How does a protein grip a surface where acidic side chains lie among aromatic and aliphatic ones? Covering nonpolar groups is usually favorable, but taking water away from a carboxylate costs energy unless a new partner replaces it. This is the problem facing a nanobody directed at Immunity protein 8 from Moraxella cuniculi. All structures and binding outcomes here are computed predictions, not measurements.

Target sequence: MQAILKEIYAADADIVLTKYQPEDPDFFDLDLCLLIGASDKEGADIFYLTICTPKWFDEQNFKAPVRGYLLVDCFNLDQIKTKIQHCIEQASGNSWHEIANQINQFALWEFDNYQ

Starting nanobody: QVQLVESGGGLVQAGGSLRLSCAASGFTSSNATAYWYRQAPGKEREWVAAINTGGGLTRYADSVKGRFTISRDNAKNTVYLQMNSLKPEDTAVYYCNVKEYFGGRIDGEYWGQGTQVTVSA

Predicted complex (target, then binder):
Amino acid sequence: MQAILKEIYAADADIVLTKYQPEDPDFFDLDLCLLIGASDKEGADIFYLTICTPKWFDEQNFKAPVRGYLLVDCFNLDQIKTKIQHCIEQASGNSWHEIANQINQFALWEFDNYQ
Amino acid sequence: QVQLVESGGGLVQAGGSLRLSCAASGFTSSNATAYWYRQAPGKEREWVAAINTGGGLTRYADSVKGRFTISRDNAKNTVYLQMNSLKPEDTAVYYCNVKEYFGGRIDGEYWGQGTQVTVSA
Repeated sequence: MQAILKEIYAADADIVLTKYQPEDPDFFDLDLCLLIGASDKEGADIFYLTICTPKWFDEQNFKAPVRGYLLVDCFNLDQIKTKIQHCIEQASGNSWHEIANQINQFALWEFDNYQ
Repeated sequence: QVQLVESGGGLVQAGGSLRLSCAASGFTSSNATAYWYRQAPGKEREWVAAINTGGGLTRYADSVKGRFTISRDNAKNTVYLQMNSLKPEDTAVYYCNVKEYFGGRIDGEYWGQGTQVTVSA
């Protein structure tokens, strides 16, 4: 069973990713919804991932381990999609639940507490 | 703070229709997704449908696809589940659920109390 990125969009409904330009290319974050599903089946689950720049991440001053962030030098949608797809392709298993749990290690699965 | 109140449940004959409502206050985040779940007696709670805050993305469990429609009305801050062609196996308590995502985590999760749907043969 293979997982693929079927759709990607900003969590903020007012943001269109193909037109998105951060005001400061070195300091931003953007919450993404990733529609990820099995390549041989219709449907997908939502996984949440926040992209951000290193300067933005440092400003948050996190004091504990975090997940669900992808650090980028600038906003480039094609490069972001390629990186995310590569991470998704590392997940493997015999069931969707097994694959979704592996993806959950880097992007927050919407059903993490309902297995 | 988000508060969820479901309504619209009841008794209906097979083949009939019902419209469930989930009235919500405090949907201030565009990162919120609304869900309908159901739980039949003796069974685990199962996901039925989802709609994002913007309303442009709807998803359905295979068992209800083509029969149920999730929607929202921004003016009323309400999420709906239109249930058509109802079957006895749709009998369950239906729950509204909202999850708010922020910064790599689900920052809030809220449940309604549920509304009973009973479909007679």

Numbering runs sequentially along each chain, not by an antibody scheme. Each design makes replacements in the parent, the best nanobody so far, whose binding loops are CDR1, CDR2 and CDR3.

True or false: Gly55Leu with Tyr101Phe changes binding very little. False; predicted binding improves, and this becomes the parent. In CDR2, Gly55 has no steady contact, whereas leucine lies against the target's Tyr9, Ala13 and Cys33. In CDR3, Phe101 gives up tyrosine's hydrogen bond to target Thr50 and its contact with Asp31, keeps Tyr48 and adds Leu108. More nonpolar burial plausibly helps, but the pose also shifts, and neither replacement can be credited alone.

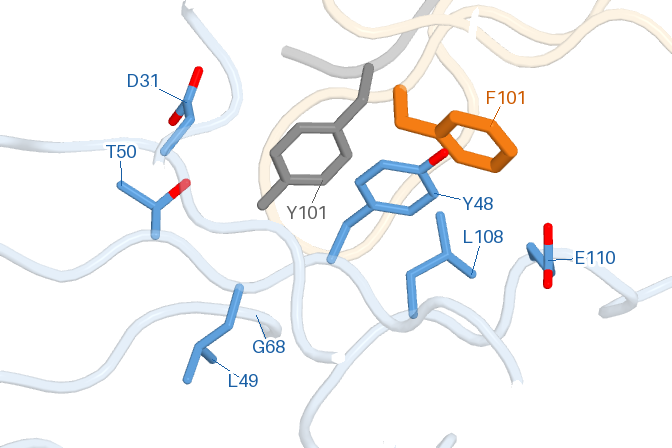
Tyr101Phe, with the old side chain gray, the new one orange, and target residues including Tyr48, Thr50 and Leu108 blue. The close-ups each come from a single predicted structure, whose polar contacts are dashed; the text goes by what most predictions agree on, which may be fewer bonds.

Is it true that Thr33Arg, Leu57Arg, Phe101Val and Arg105Tyr would leave binding unaffected? No, predicted binding drops sharply, and the parent stays. There, Thr33 hydrogen-bonds to target Tyr48, Leu57 covers target Tyr9 and Ile46, and Phe101 meets target Tyr48 and Leu108, while Arg105 only grazes the surface. Adding charges and removing a ring could spoil this packing, but the design cannot be placed reliably enough to tell.

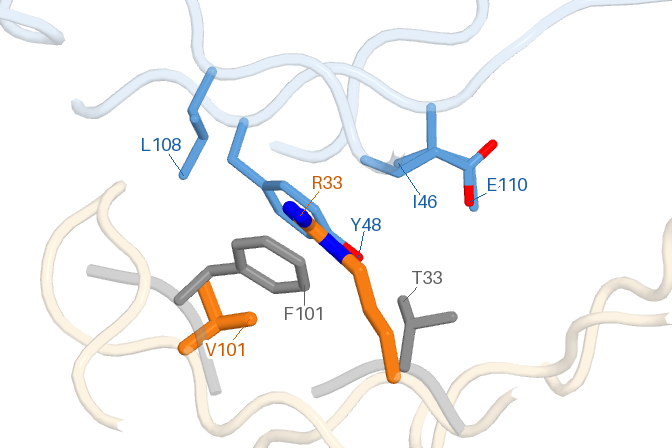
Thr33Arg and Phe101Val, laid onto the parent's pose, near target Ile46, Tyr48, Leu108 and Glu110.

Keep, cut or indifferent: what is the call on Tyr35Asn with Arg105Ile? Cut; modelled binding is far worse. The parent's Tyr35, in CDR1, hydrogen-bonds to the backbone of target Glu110 and rests against Phe111. Asparagine may be too short to do both, though the new pose is uncertain and the peripheral Arg105 changes too.

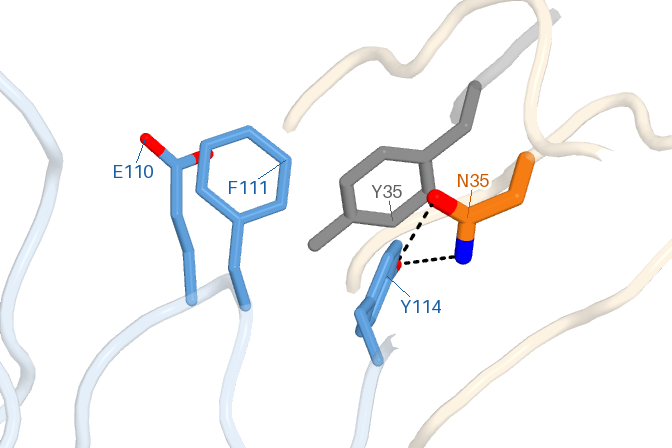
Tyr35Asn beside target Glu110, Phe111 and Tyr114.

Any binding penalty from Leu57Ile with Phe102Arg? None; the prediction is a bonus, and both carry forward. Ile57 keeps the target's Tyr9 and Ile46 and also reaches Leu35. Where Phe102 only brushes target Tyr69, arginine forms a salt bridge with target Asp29 and leans on Trp56. Either a closer nonpolar fit or the charge pairing could account for the gain.

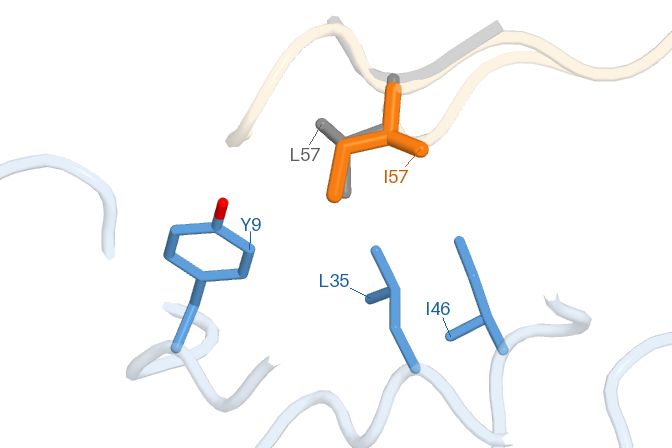
Leu57Ile among target Tyr9, Leu35 and Ile46.

True or false: compared with the parent, Asn31Trp with Tyr35Lys makes little difference. False; computed binding deteriorates, and both are dropped. Trp31 touches the target's Ala11 and Tyr48, just as asparagine does. Lys35 preserves the hydrogen bond to the target's Glu110 backbone but loses Phe111, which suggests that the ring matters. The binder's Gly104 also loses its hydrogen bonding to target Arg67.

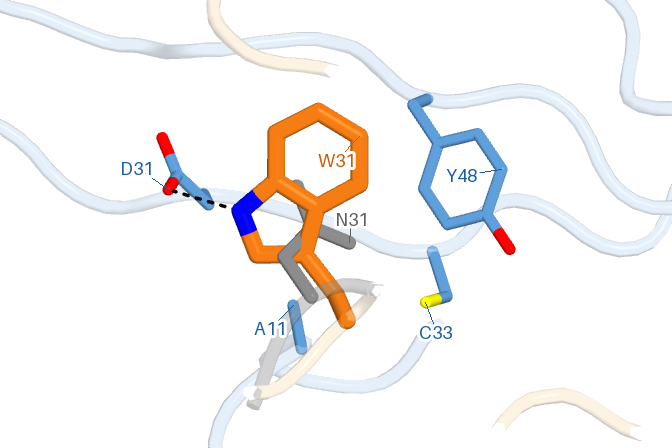
Asn31Trp near target Ala11 and Tyr48.

Is it true that Leu55Ile with Arg102Ser would leave binding unaffected? Yes, predicted binding is essentially unchanged, so the parent stands. Ile55 holds target Tyr9 and Cys33 but not Ala13, and Ser102 lets go of target Asp29 and Trp56. New contacts from the binder's framework Tyr37 and Trp47 to target Tyr114 may compensate, or the lost salt bridge may be worth little.

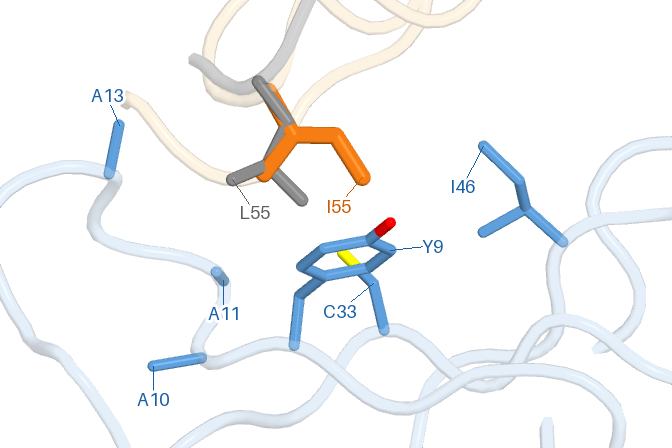
Leu55Ile near target Tyr9, Ala13 and Cys33.

What is the call on Gly104Ala: keep, cut or indifferent? Keep; modelled binding improves. Glycine's backbone hydrogen bonds to target Arg67 give way to alanine packing against Gly68, where the lack of a side chain leaves room for a methyl group. The binder's Lys99 gains a hydrogen bond to the target's Glu110 backbone, while losses include the bridge from Arg102 to target Asp29. Closer packing or a stiffer CDR3 may outweigh them.

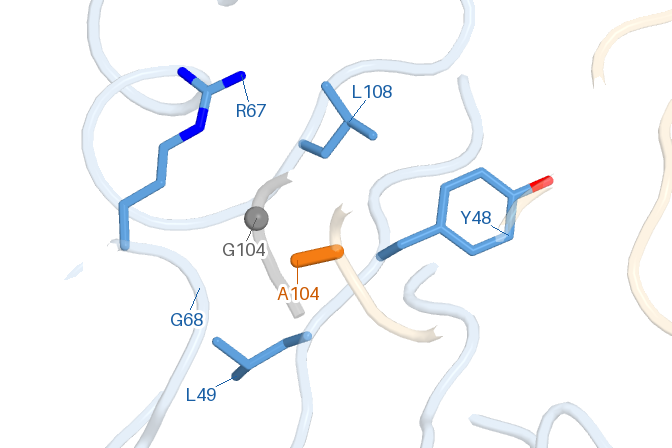
Gly104Ala beside target Arg67 and Gly68.

Any penalty from Lys99Arg, Gly103Arg and Asp107Ile? None; predicted binding rises, giving a new parent. Gly103 scarcely reaches the target, but arginine pairs with its Asp29, lies against its Trp56 and makes a backbone hydrogen bond to its Asp31. Arg99, like lysine, bonds to the backbone of target Glu110 and Asp112, and position 107 has no steady contact either way. Arg103 suits this acidic, aromatic patch and is a plausible cause, but it is not tested alone.

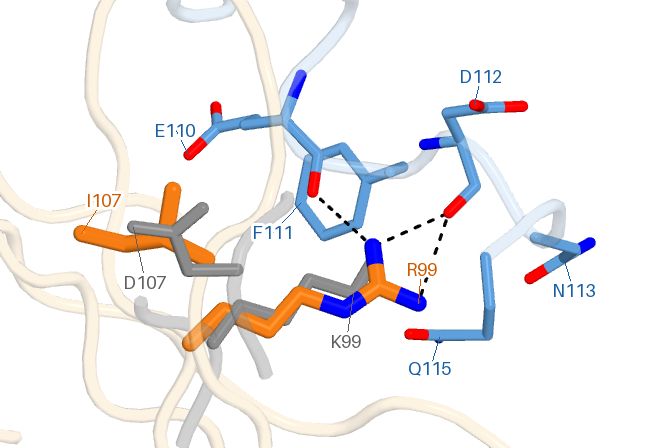
Lys99Arg and Asp107Ile, with target Glu110, Phe111 and Asp112.

True or false: Tyr35Thr, Phe101Tyr and Arg105Tyr hardly alter binding. False; computed binding deteriorates greatly, and the parent is retained. Thr35 loses the hydrogen bond to the target's Glu110 backbone and only skims Phe111. Tyr101 bonds to that backbone instead while keeping its packing, and Tyr105 remains marginal. The missing ring at 35 is a reasonable suspect, though not an isolated one.

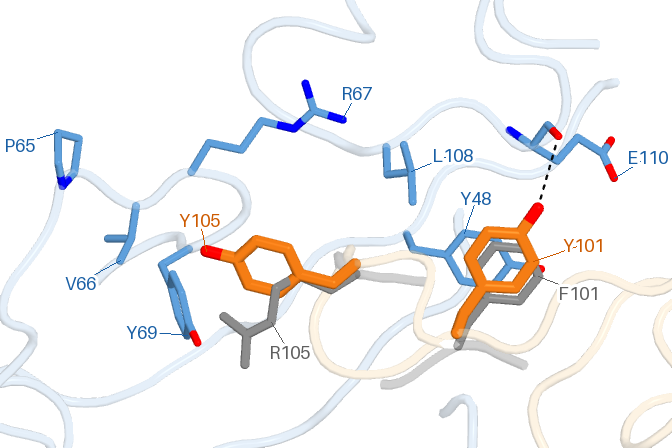
Phe101Tyr and Arg105Tyr near target Tyr48, Arg67, Leu108 and Glu110.

Would Arg59Leu with Ala104Trp leave binding unaffected? No, predicted binding falls steeply, and neither is kept. Leu59, in CDR2, retains target Ile46 and adds Ala44, but cannot replace arginine's salt bridge to Glu110. Trp104 leaves target Tyr48, spreads over Arg67, Gly68 and Tyr69, and hydrogen-bonds to the Arg67 backbone. The lost charge pair, or the strain of fitting so large a ring, may cost more than these contacts return.

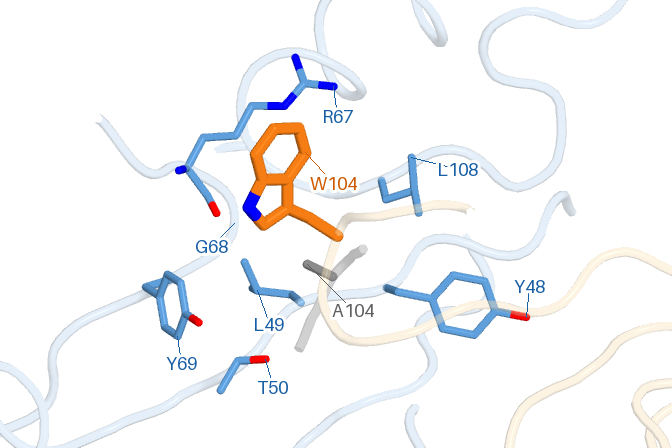
Ala104Trp beside target Arg67, Gly68 and Tyr69.

Keep, cut or indifferent on Ala32Pro? Keep; binding is expected to improve. Neither residue makes steady contact with the target. Nearby, the binder's Tyr35 moves its hydrogen bond from the backbone of target Glu110 to the side chain, and Phe101 gains contact with that glutamate, while Thr33 and Ile57 release target Tyr48 and Ile46, respectively. Proline restricts the backbone and may help by shaping CDR1.

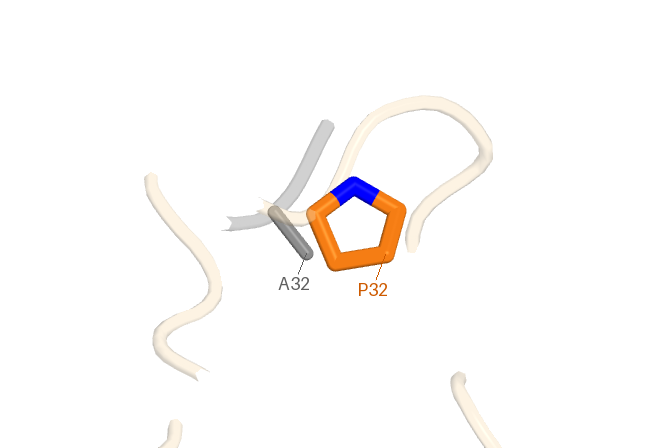
Ala32Pro, with no target residue close enough to draw.

Any binding penalty from Ala34Leu? Yes, a predicted penalty, so the parent remains. This CDR1 position has no steady target contact before or after, and the contacts do not explain the loss.

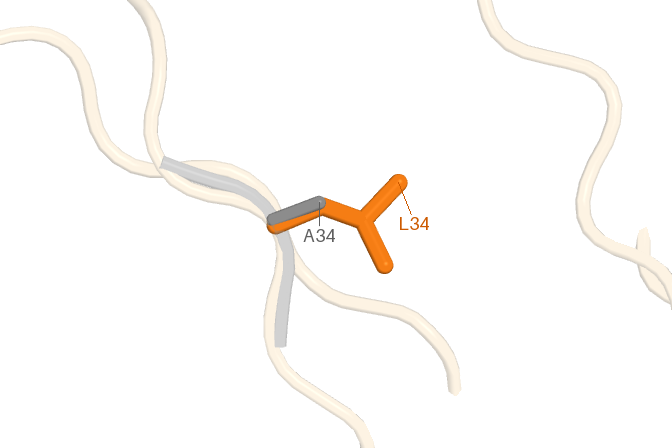
Ala34Leu, with no target residue within drawing range.

True or false: Thr53Ile changes binding very little. True, by prediction, and it is not adopted. Neither side chain at this CDR2 position engages the target. The binder's Asn31 and Thr33 regain contacts with target Ala11 and Tyr48, without evident benefit.

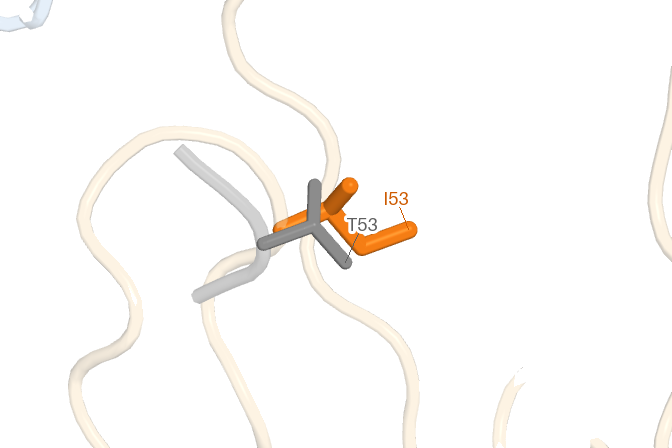
Thr53Ile, with no target residue near enough to show.

Is it true that Thr33Ser, Ala34Leu, Asn52Ser and Thr53Ile together would leave binding unaffected? No, modelled binding rises, and all are carried forward. Both serines, like their predecessors, only graze the target around Ile46 and Tyr48, while Leu34 and Ile53 make no steady contact. The contacts offer no clear explanation. Still, a replacement that is unfavorable alone, Ala34Leu, can evidently belong to a favorable combination.

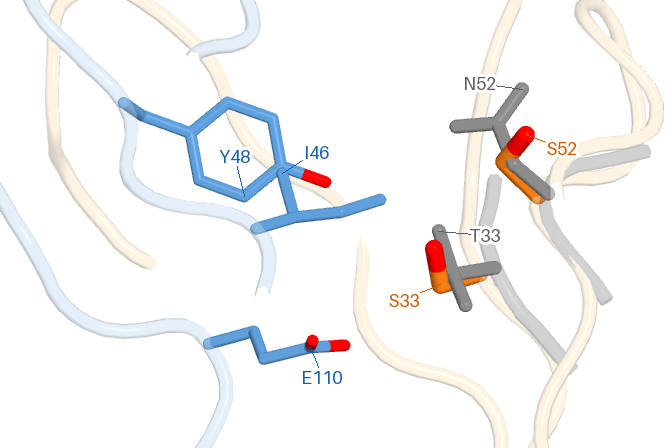
Thr33Ser and Asn52Ser near target Ile46, Tyr48 and Glu110.

What is the call on Arg59Trp with Arg103Asn: keep, cut or indifferent? Cut; predicted binding is much worse. The parent's Arg59 pairs with target Glu110 and its Arg103 with target Asp29, and neutral side chains cannot form salt bridges. That is a likely cost, but with no trustworthy pose the new contacts are unknown.

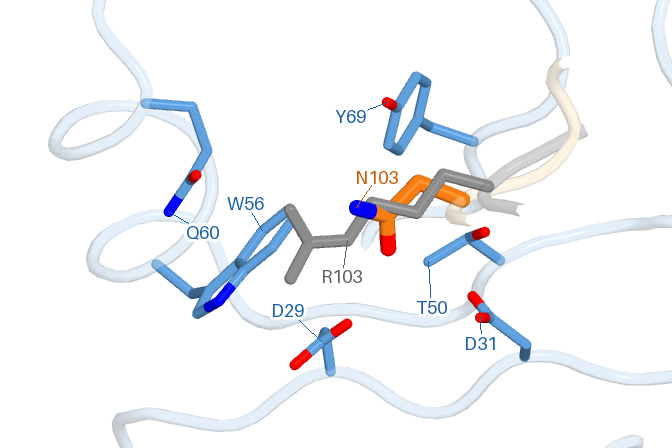
Arg103Asn near target Asp29, Asp31 and Trp56.

Any penalty from Tyr35Trp? Yes, computed binding weakens, and tyrosine stays. Tryptophan still lies against target Glu110 and Phe111, but the hydrogen bond to Glu110 disappears. The binder's Arg99 and Phe101 lose contacts too, although Ser30 gains hydrogen bonds to target Asp12 and Ala13. An aromatic ring alone appears insufficient here.

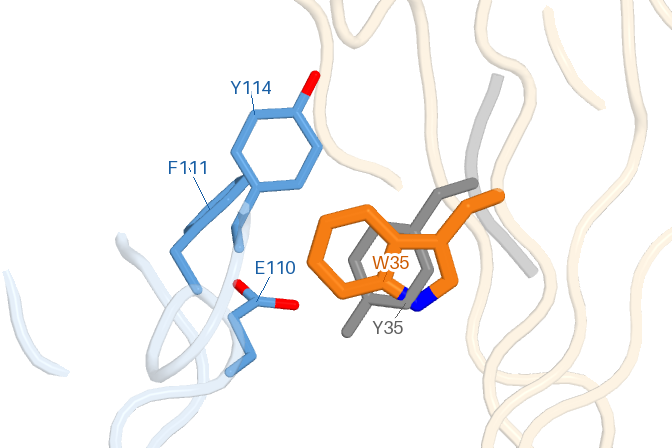
Tyr35Trp beside target Glu110, Phe111 and Tyr114.

True or false: Arg99Lys makes little difference to binding. True; predicted binding is about level, and the parent keeps arginine. Lysine holds the hydrogen bond to the target's Glu110 backbone while giving up Asp112 and Tyr114, so those further contacts seem to add little.

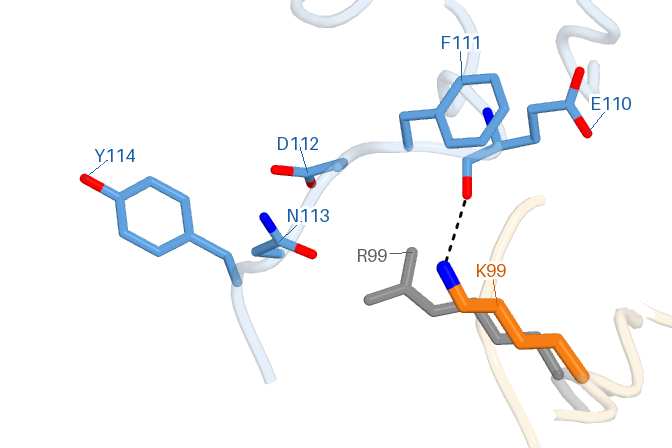
Arg99Lys near target Glu110, Asp112 and Tyr114.

The best design overall is the one completed by Thr33Ser, Ala34Leu, Asn52Ser and Thr53Ile. It inherits Ala32Pro, Gly55Leu, Leu57Ile, Lys99Arg, Tyr101Phe, Phe102Arg, Gly103Arg, Gly104Ala and Asp107Ile. Its interface is modelled with confidence, and it is predicted to bind far better than the starting nanobody.

Final sequence: QVQLVESGGGLVQAGGSLRLSCAASGFTSSNPSLYWYRQAPGKEREWVAAISIGLGITRYADSVKGRFTISRDNAKNTVYLQMNSLKPEDTAVYYCNVREFRRARIIGEYWGQGTQVTVSA

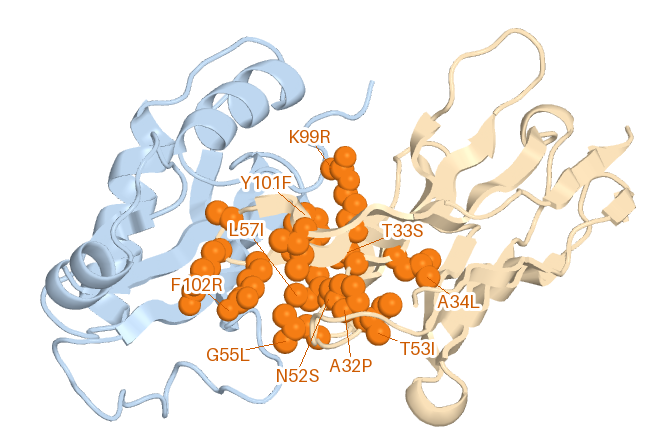
The final complex, with the target pale blue, the binder pale orange and side chains that differ from the start as orange spheres.

What, then, does this target want? The predictions favor nonpolar side chains over its strands: Leu55 and Ile57 on the patch around target Tyr9, Cys33 and Leu35, and Phe101 on target Tyr48 and nearby Leu108. They favor a small alanine at 104, against target Gly68, and proline at 32, which seems to act indirectly. The binder's framework aromatics Tyr37, Trp47 and Trp111 cover the target's Phe111 and Tyr114.

For the acidic groups, the predictions favor well-placed partners. Target Glu110 takes a salt bridge from Arg59 and a hydrogen bond from Tyr35, whose ring also meets target Phe111, while its backbone accepts either arginine or lysine at 99. Target Asp29 pairs with Arg103.

The predictions argue against replacing Tyr35 or Arg59: every design that does so fares worse, although only Tyr35Trp isolates the position. Arginine at 57, valine at 101, asparagine at 103 and tryptophan at 104 also deserve caution, since each appears only in a combination predicted to bind far worse.